Student: The target is Cu-Zn superoxide dismutase: MLVRSSYFAYKDLRRYRALAQNPYAQVQVHGNVTGLSPGRHGFHVHRFGDLTGGCKSAAAHYNPANADHGAPSDDIRHIGDLGNIEADVNGVALFSFYDRLLALEGPQNIIGRAVVVHEREDDLGRTTHPDSRSTGNAGGRLGCGVIGIAPY

The starting minibinder is: MSERERVRIVRSSDEGATKRREEIDPETGIRRLTRTYEDDGRTYINEFELEPDITIPITITQRR

This is the structural model for those sequences.
Amino acid sequence: MLVRSSYFAYKDLRRYRALAQNPYAQVQVHGNVTGLSPGRHGFHVHRFGDLTGGCKSAAAHYNPANADHGAPSDDIRHIGDLGNIEADVNGVALFSFYDRLLALEGPQNIIGRAVVVHEREDDLGRTTHPDSRSTGNAGGRLGCGVIGIAPY
Amino acid sequence: MSERERVRIVRSSDEGATKRREEIDPETGIRRLTRTYEDDGRTYINEFELEPDITIPITITQRR
Repeated sequence: MLVRSSYFAYKDLRRYRALAQNPYAQVQVHGNVTGLSPGRHGFHVHRFGDLTGGCKSAAAHYNPANADHGAPSDDIRHIGDLGNIEADVNGVALFSFYDRLLALEGPQNIIGRAVVVHEREDDLGRTTHPDSRSTGNAGGRLGCGVIGIAPY
Repeated sequence: MSERERVRIVRSSDEGATKRREEIDPETGIRRLTRTYEDDGRTYINEFELEPDITIPITITQRR
């Protein structure tokens, strides 16, 4: 029996359905991350914007519904599961995407939490590795930043 | 009014910052960055920790 899905993790179903029908009203993430090894790197929102002990202080992926780790397109995923960014041969990952579960208001607001770029590829919860369904086996944390209000 | 519709949260540049601090661990090269912004009587502090040569300019927004 499947009792957990991404739309149960999103506590405003009317808003969730409206955003699914108009993806340009979703939260948009833009980035130009540099200095990466070429290839895919896990990219996630973590629970805490607490960097007092470095990026580890941000704790686990933001997962208020206590779901398994997944890809952004999966019904079962962490709210913070944003998949991979991809660095080119020069170590530059240039990306822009919309996400249907991120929120900038309400009880699952990500402001005050942290973004983290990981050492390795996120396996999207799709392997037999013991960490696949928790962290995507993405490894260490290469960089992180508190999700704060800043000038536009 | 538009500030609630646009949120920029991670930045490697200090554009618009009123105070900035960077600390580098000489053993590891790991950088700890702090940027302070002043807006509408409020002070905002954005923090980053980065491996050497990593930059992470990320902006998260929502239009409406």

Every structure and binding outcome here is a prediction, with no measurement behind it.

Does the F48Q, I58R, R64V mutant show enhanced affinity over the starting binder?

Tutor: No, predicted affinity is greatly diminished. Binder F48 rests on target G145, I58 sits against target V33, F43 and F95, and binder R64 has no lasting contact. The mutant cannot be placed reliably. A charged arginine in that hydrophobic patch is a plausible cause, though three substitutions come together. The start remains the parent, the best design so far on which each mutant is built.

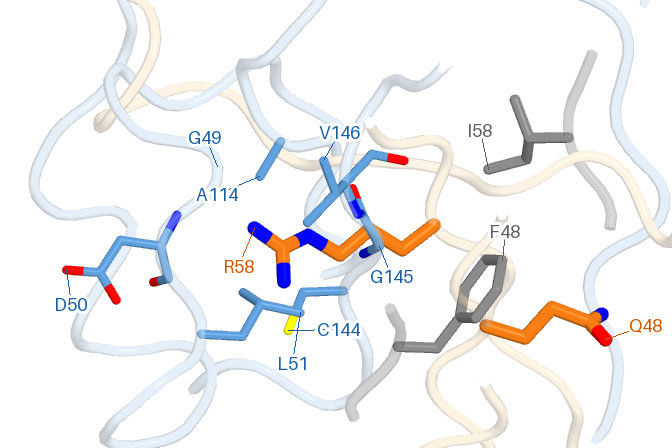
I58R and F48Q overlaid on the parent's pose, with old side chains gray, new ones orange, and target residues, including L51 and G145, blue. Here and below, any dashes link polar atoms that lie close in one sampled model; the discussion ignores those that don't recur across predictions.

Student: True or false: R8W, E47F and Q62F make it a weaker binder.

Tutor: True, it is predicted to be much weaker. Binder R8 and E47 make backbone hydrogen bonds with target A150 and V146, while Q62 bonds to the backbone of target A25. Three bulky aromatics might crowd these strands, but the mutant's position is too uncertain to tell.

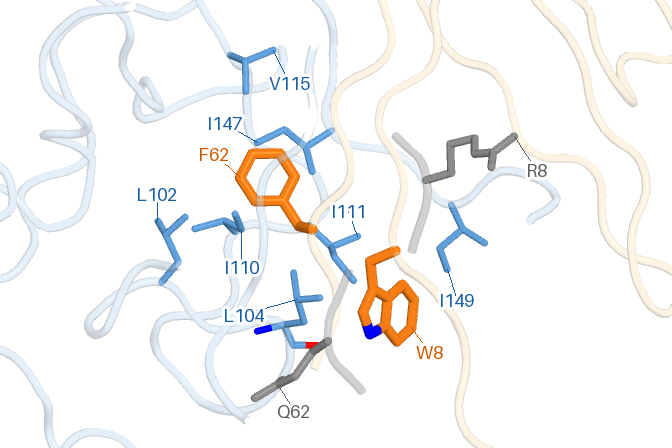
Q62F and R8W overlaid on the parent's pose, with target L104, I110 and I111.

Student: Rate R11G with N46D as positive, negative or null for affinity.

Tutor: Negative, the predictions say. Binder R11 hydrogen-bonds to the backbone of target P151, and N46 lies against target G148. Glycine removes the bonding side chain, and aspartate brings charge to an uncharged surface. Either could hurt, and no dependable structure distinguishes them.

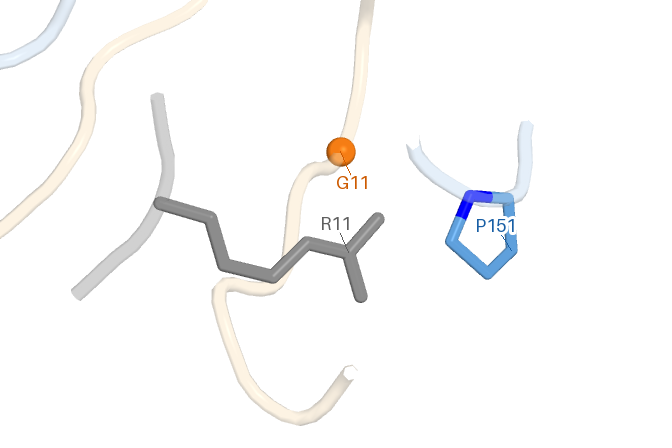
R11G overlaid on the parent's pose, with target P151.

Student: Do I54Y, T55Y and I58L leave affinity intact?

Tutor: No, computed affinity drops sharply. Binder I54 touches target G35 and L142, T55 hydrogen-bonds to target T34, and I58 occupies the patch by target F43. The tyrosines may be too large, or leucine the wrong shape; the mutant's placement is unresolved.

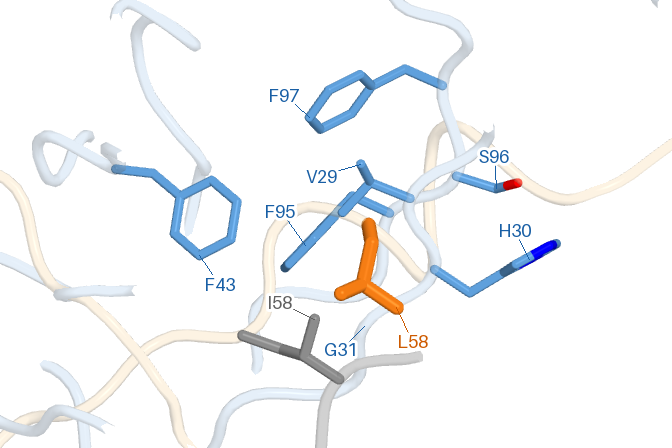
I58L overlaid on the parent's pose, with target F43, F95 and F97.

Student: What's the effect of N46Y with P57D on binding?

Tutor: Positive, as modelled. Binder Y46, on the fourth strand, keeps asparagine's contact with target G148 and also reaches target I149, packing against it and hydrogen-bonding to its backbone. Binder D57 keeps the backbone bond to target N32 but loses proline's packing there. Tyrosine's longer reach may explain the gain, though neither substitution is tested alone. Both pass into the new parent.

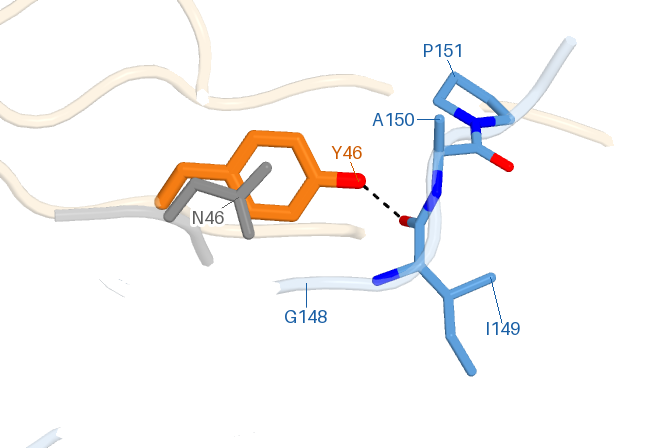
N46Y with target G148, I149, A150 and P151.

Student: Does the E49G, D57N, I60Y mutant show enhanced affinity over that parent?

Tutor: No, it is expected to be severely diminished. Binder E49 lies against target G54 and C55, D57 pairs with target N32, and I60 nestles among target V29, L104, I110 and I147. No trustworthy complex emerges, but glycine could loosen the fourth strand and tyrosine could overfill the pocket.

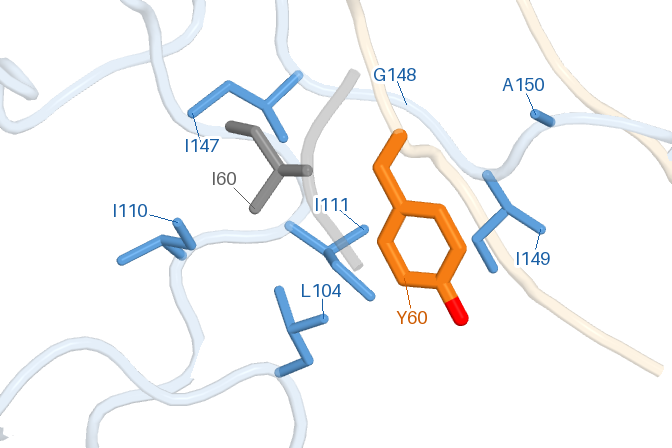
I60Y overlaid on the parent's pose, with target L104, I110 and I147.

Student: True or false: R8A weakens binding to the target.

Tutor: False, predicted binding becomes much stronger. In this parent, binder R8 on the first strand has a backbone bond with target G148 and touches target A150. A8 instead tucks against target L104 and I111, while binder V7 gains a backbone bond with target A150. A small nonpolar side chain seems to let the strand settle against a hydrophobic surface ill suited to arginine. R8A is carried forward.

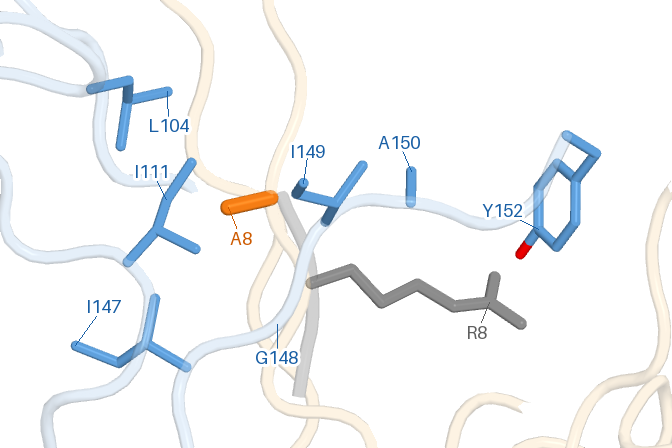
R8A with target L104, I111, G148 and A150.

Student: How would you rate R6M, E49F and I56N: positive, negative or null?

Tutor: Strongly negative, by prediction. Binder I56 packs among target V33, V117, G143 and C144, whereas polar N56 only grazes that area. M6 loses arginine's hydrogen bond to target L104, and F49 loses glutamate's to target C55. Lost hydrophobic packing is a reasonable suspect, but all three may contribute.

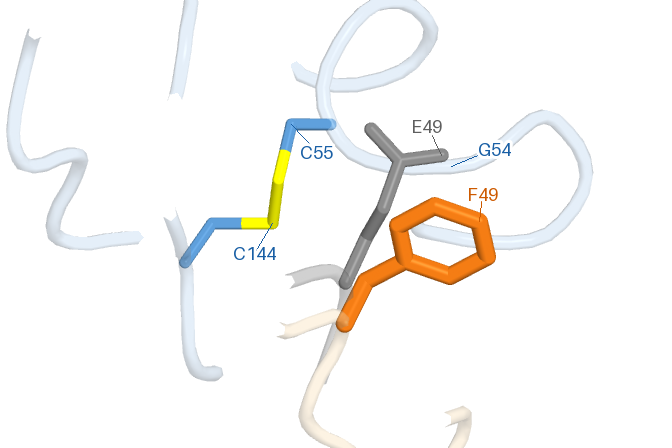
E49F with target G54, C55 and C144.

Student: Does F48L leave the binder's affinity intact?

Tutor: Yes, modelled affinity is intact. Leucine covers target G145 as phenylalanine does, with some contacts gained and lost elsewhere, so the aromatic ring appears dispensable. The parent is unchanged.

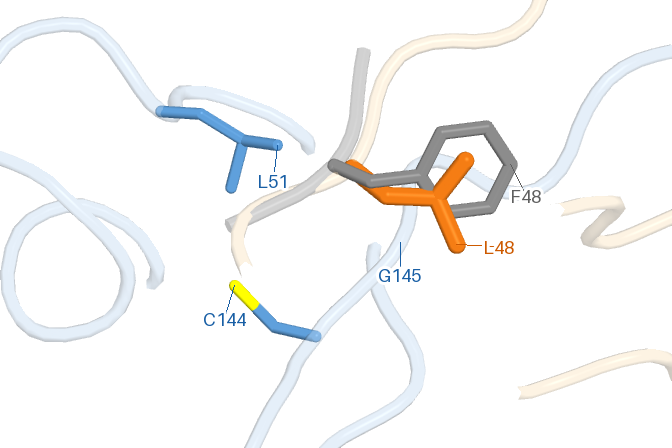
F48L with target L51, C144 and G145.

Student: What do E47H, F48E and D53N do to binding?

Tutor: Negative, and the predicted loss is large. Binder H47 keeps the backbone bond to target V146, E48 still meets target G145, and binder position 53 remains peripheral. Elsewhere, binder Y37 loses target P151 and I58 loses target F95. The local contacts explain little, though burying a charge at position 48 could be costly.

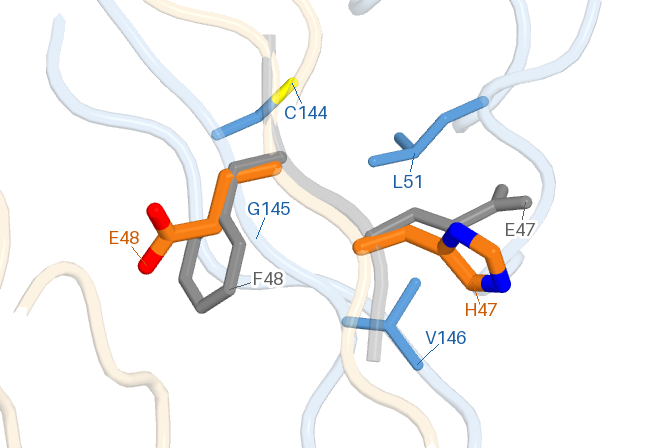
E47H and F48E with target L51, G145 and V146.

Student: Does the V7T, I9V, D39E mutant show enhanced affinity over the parent?

Tutor: No, computed affinity is comparable. Binder positions 7 and 9 keep their backbone bonds to target A150 and G148, and position 39 only brushes target P151 either way. These conservative substitutions seem to preserve the strand pairing, and none is kept.

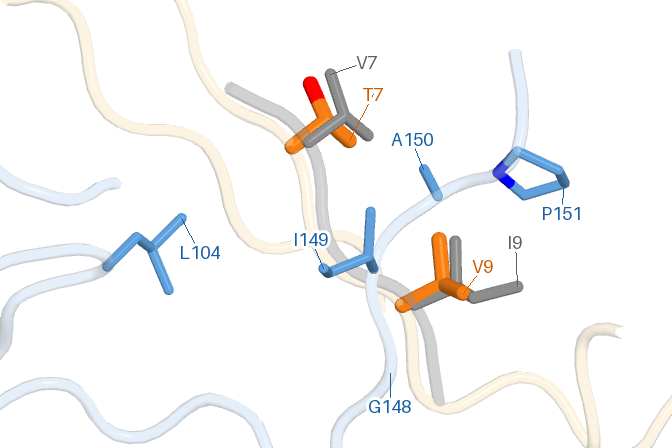
I9V and V7T with target G148, I149 and A150.

Student: True or false: L50A, I58S and T61L make it a weaker binder.

Tutor: True, it is expected to be far weaker. Binder S58 hydrogen-bonds to the backbone of target H30 but gives up isoleucine's packing against target F43 and F95. A50 scarcely reaches target G143, which leucine covers, while L61 retains the backbone bond to target Q28. The new hydrogen bond apparently cannot repay the lost nonpolar contact.

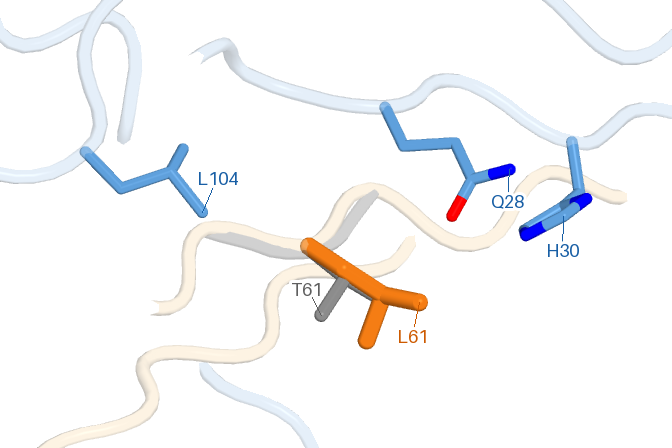
T61L with target Q28, H30 and L104.

Student: Rate R6I, I9S and F48L together as positive, negative or null.

Tutor: Positive, according to the predictions. Binder I6 still lies against target L104 and E105, without arginine's hydrogen bond. S9 keeps the backbone bond to target G148 but stops touching A150, and L48 stays on target G145. Binder V7 and R11 gain contacts with target Y152, as does binder R32 with target L51. Since F48L alone changes little, the first strand may be sitting better, but no single substitution earns the credit. All three join the parent.

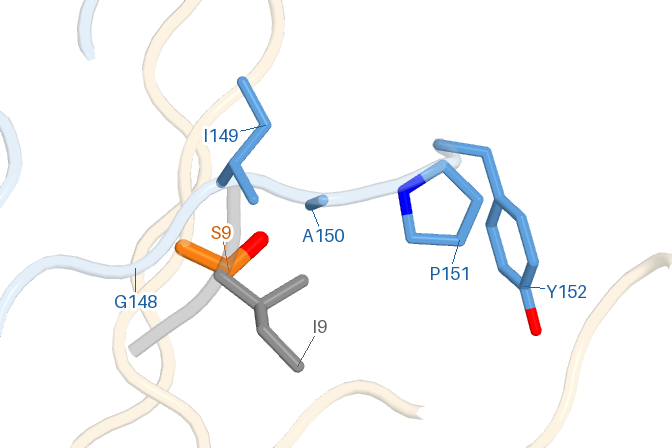
I9S with target G148, A150 and Y152.

Student: Do I6Y and E49I leave affinity intact?

Tutor: Yes, predicted affinity holds. Binder Y6 adds a hydrogen bond to target E105. I49 loses glutamate's bond to target C55 but adds packing against target L51 and C144, while binder R32 and L50 each lose a contact. Gains and losses may cancel, and the parent stays.

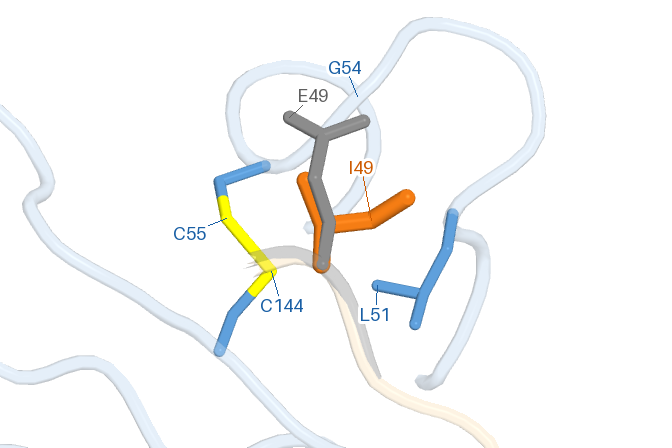
E49I with target L51, G54, C55 and C144.

Student: What's the effect of S2N?

Tutor: Neutral, as computed. Binder position 2 sits in a loop at the start of the chain, where neither residue engages the target consistently. Serine stays.

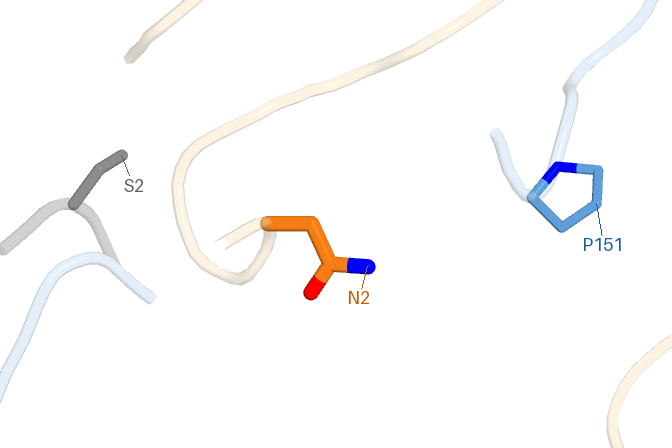
S2N with target P151, the parent overlaid on the mutant's pose.

Student: Does the S9V mutant show enhanced affinity over the parent?

Tutor: No, expected affinity is comparable. Binder V9 keeps the backbone bond to target G148 and adds contact with A150, while binder R11 loses its bond to target Y152. The backbone pairing seems to matter more here than the choice of small side chain. The parent keeps S9.

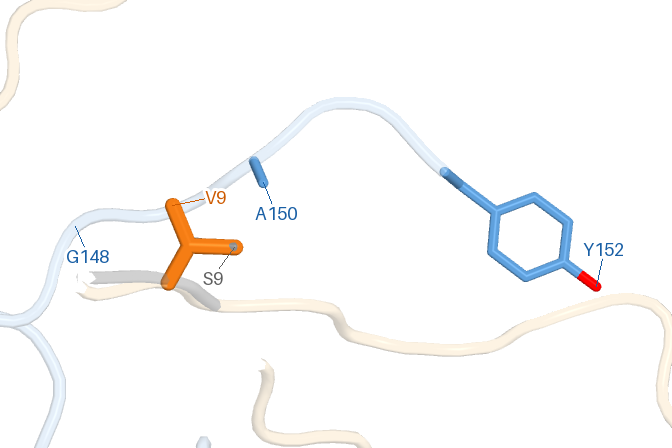
S9V with target G148, A150 and Y152.

Student: True or false: R32M weakens binding.

Tutor: False; modelled binding barely shifts. Binder R32, on the third strand, touches target L51 and hydrogen-bonds to its backbone, whereas methionine hardly reaches it. That contact appears to contribute little, and the substitution is not kept.

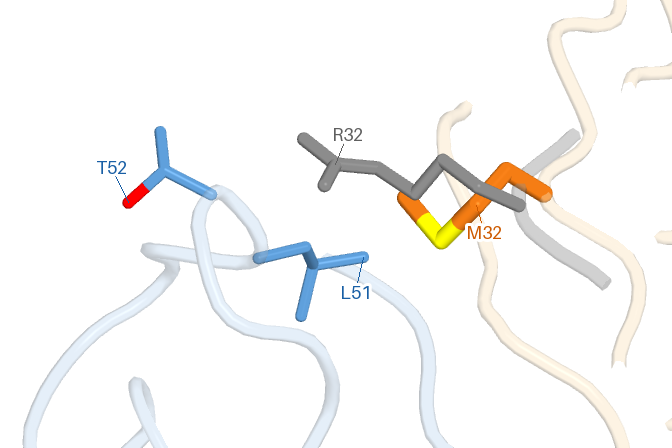
R32M with target L51 and T52.

Student: Are S9V, Y46A and T55E positive, negative or null for affinity?

Tutor: Negative, most likely, on these predictions. Binder A46 loses tyrosine's contacts with target G148 and I149. E55 keeps the backbone pairing with target T34 but loses threonine's additional hydrogen bonds to it. V9 again touches target A150 and is neutral alone, which points to Y46A, T55E or both. None is carried forward.

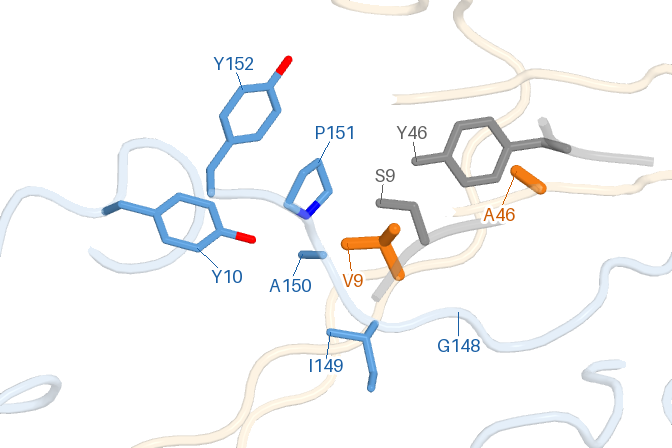
S9V and Y46A with target G148, I149 and A150.

Student: Which design comes out best overall?

Tutor: The one carrying R6I, R8A, I9S, N46Y, F48L and P57D. It is predicted to bind far better than the start, with a confidently modelled interface.

Its sequence is: MSEREIVASVRSSDEGATKRREEIDPETGIRRLTRTYEDDGRTYIYELELEPDITIDITITQRR

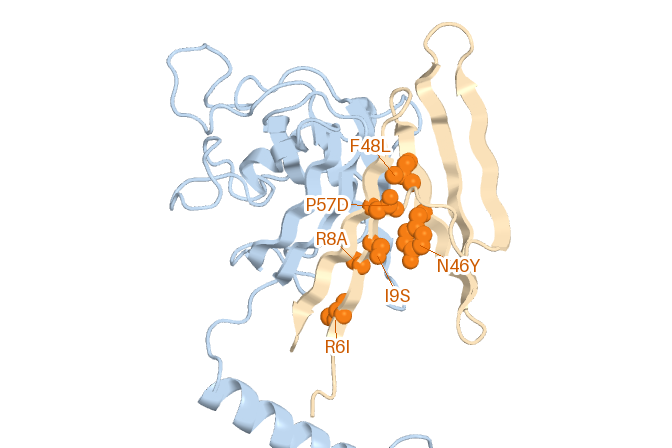
The whole final complex, with the target pale blue, the binder pale orange, and side chains that differ from the start as orange spheres.

Student: What does this target want from a binder?

Tutor: The predictions favor three strands that pair with the target's backbone. Binder positions 7 and 9 pair with target A150 and G148. Binder 47, 49 and the adjoining loop position 51 pair with target V146, C144 and L142. Binder 55, 57, 59 and 61 run along target T34, N32, H30 and Q28.

Between those bonds, they favor nonpolar side chains of fitting size: binder I56 against target V33 and V117, I58 against target F43 and F95, and I60 against target V29, L104 and I147. That evidence comes from combined substitutions. The clearest single lesson is alanine in place of arginine at binder position 8, facing target L104 and I111. Leucine or phenylalanine suits position 48 over target G145, and the better designs have tyrosine at 46, reaching target I149, and keep threonine at 55.

Binder positions 2, 6, 7, 9 and 32 tolerate some variety, and 49 accepts isoleucine alongside I6Y. What to avoid, judging from the mutants predicted to bind worse, is polar or charged residues at 48, 56 or 58, tyrosine at 54, 55 or 60, and cutting 46, 49 or 50 down to alanine or glycine.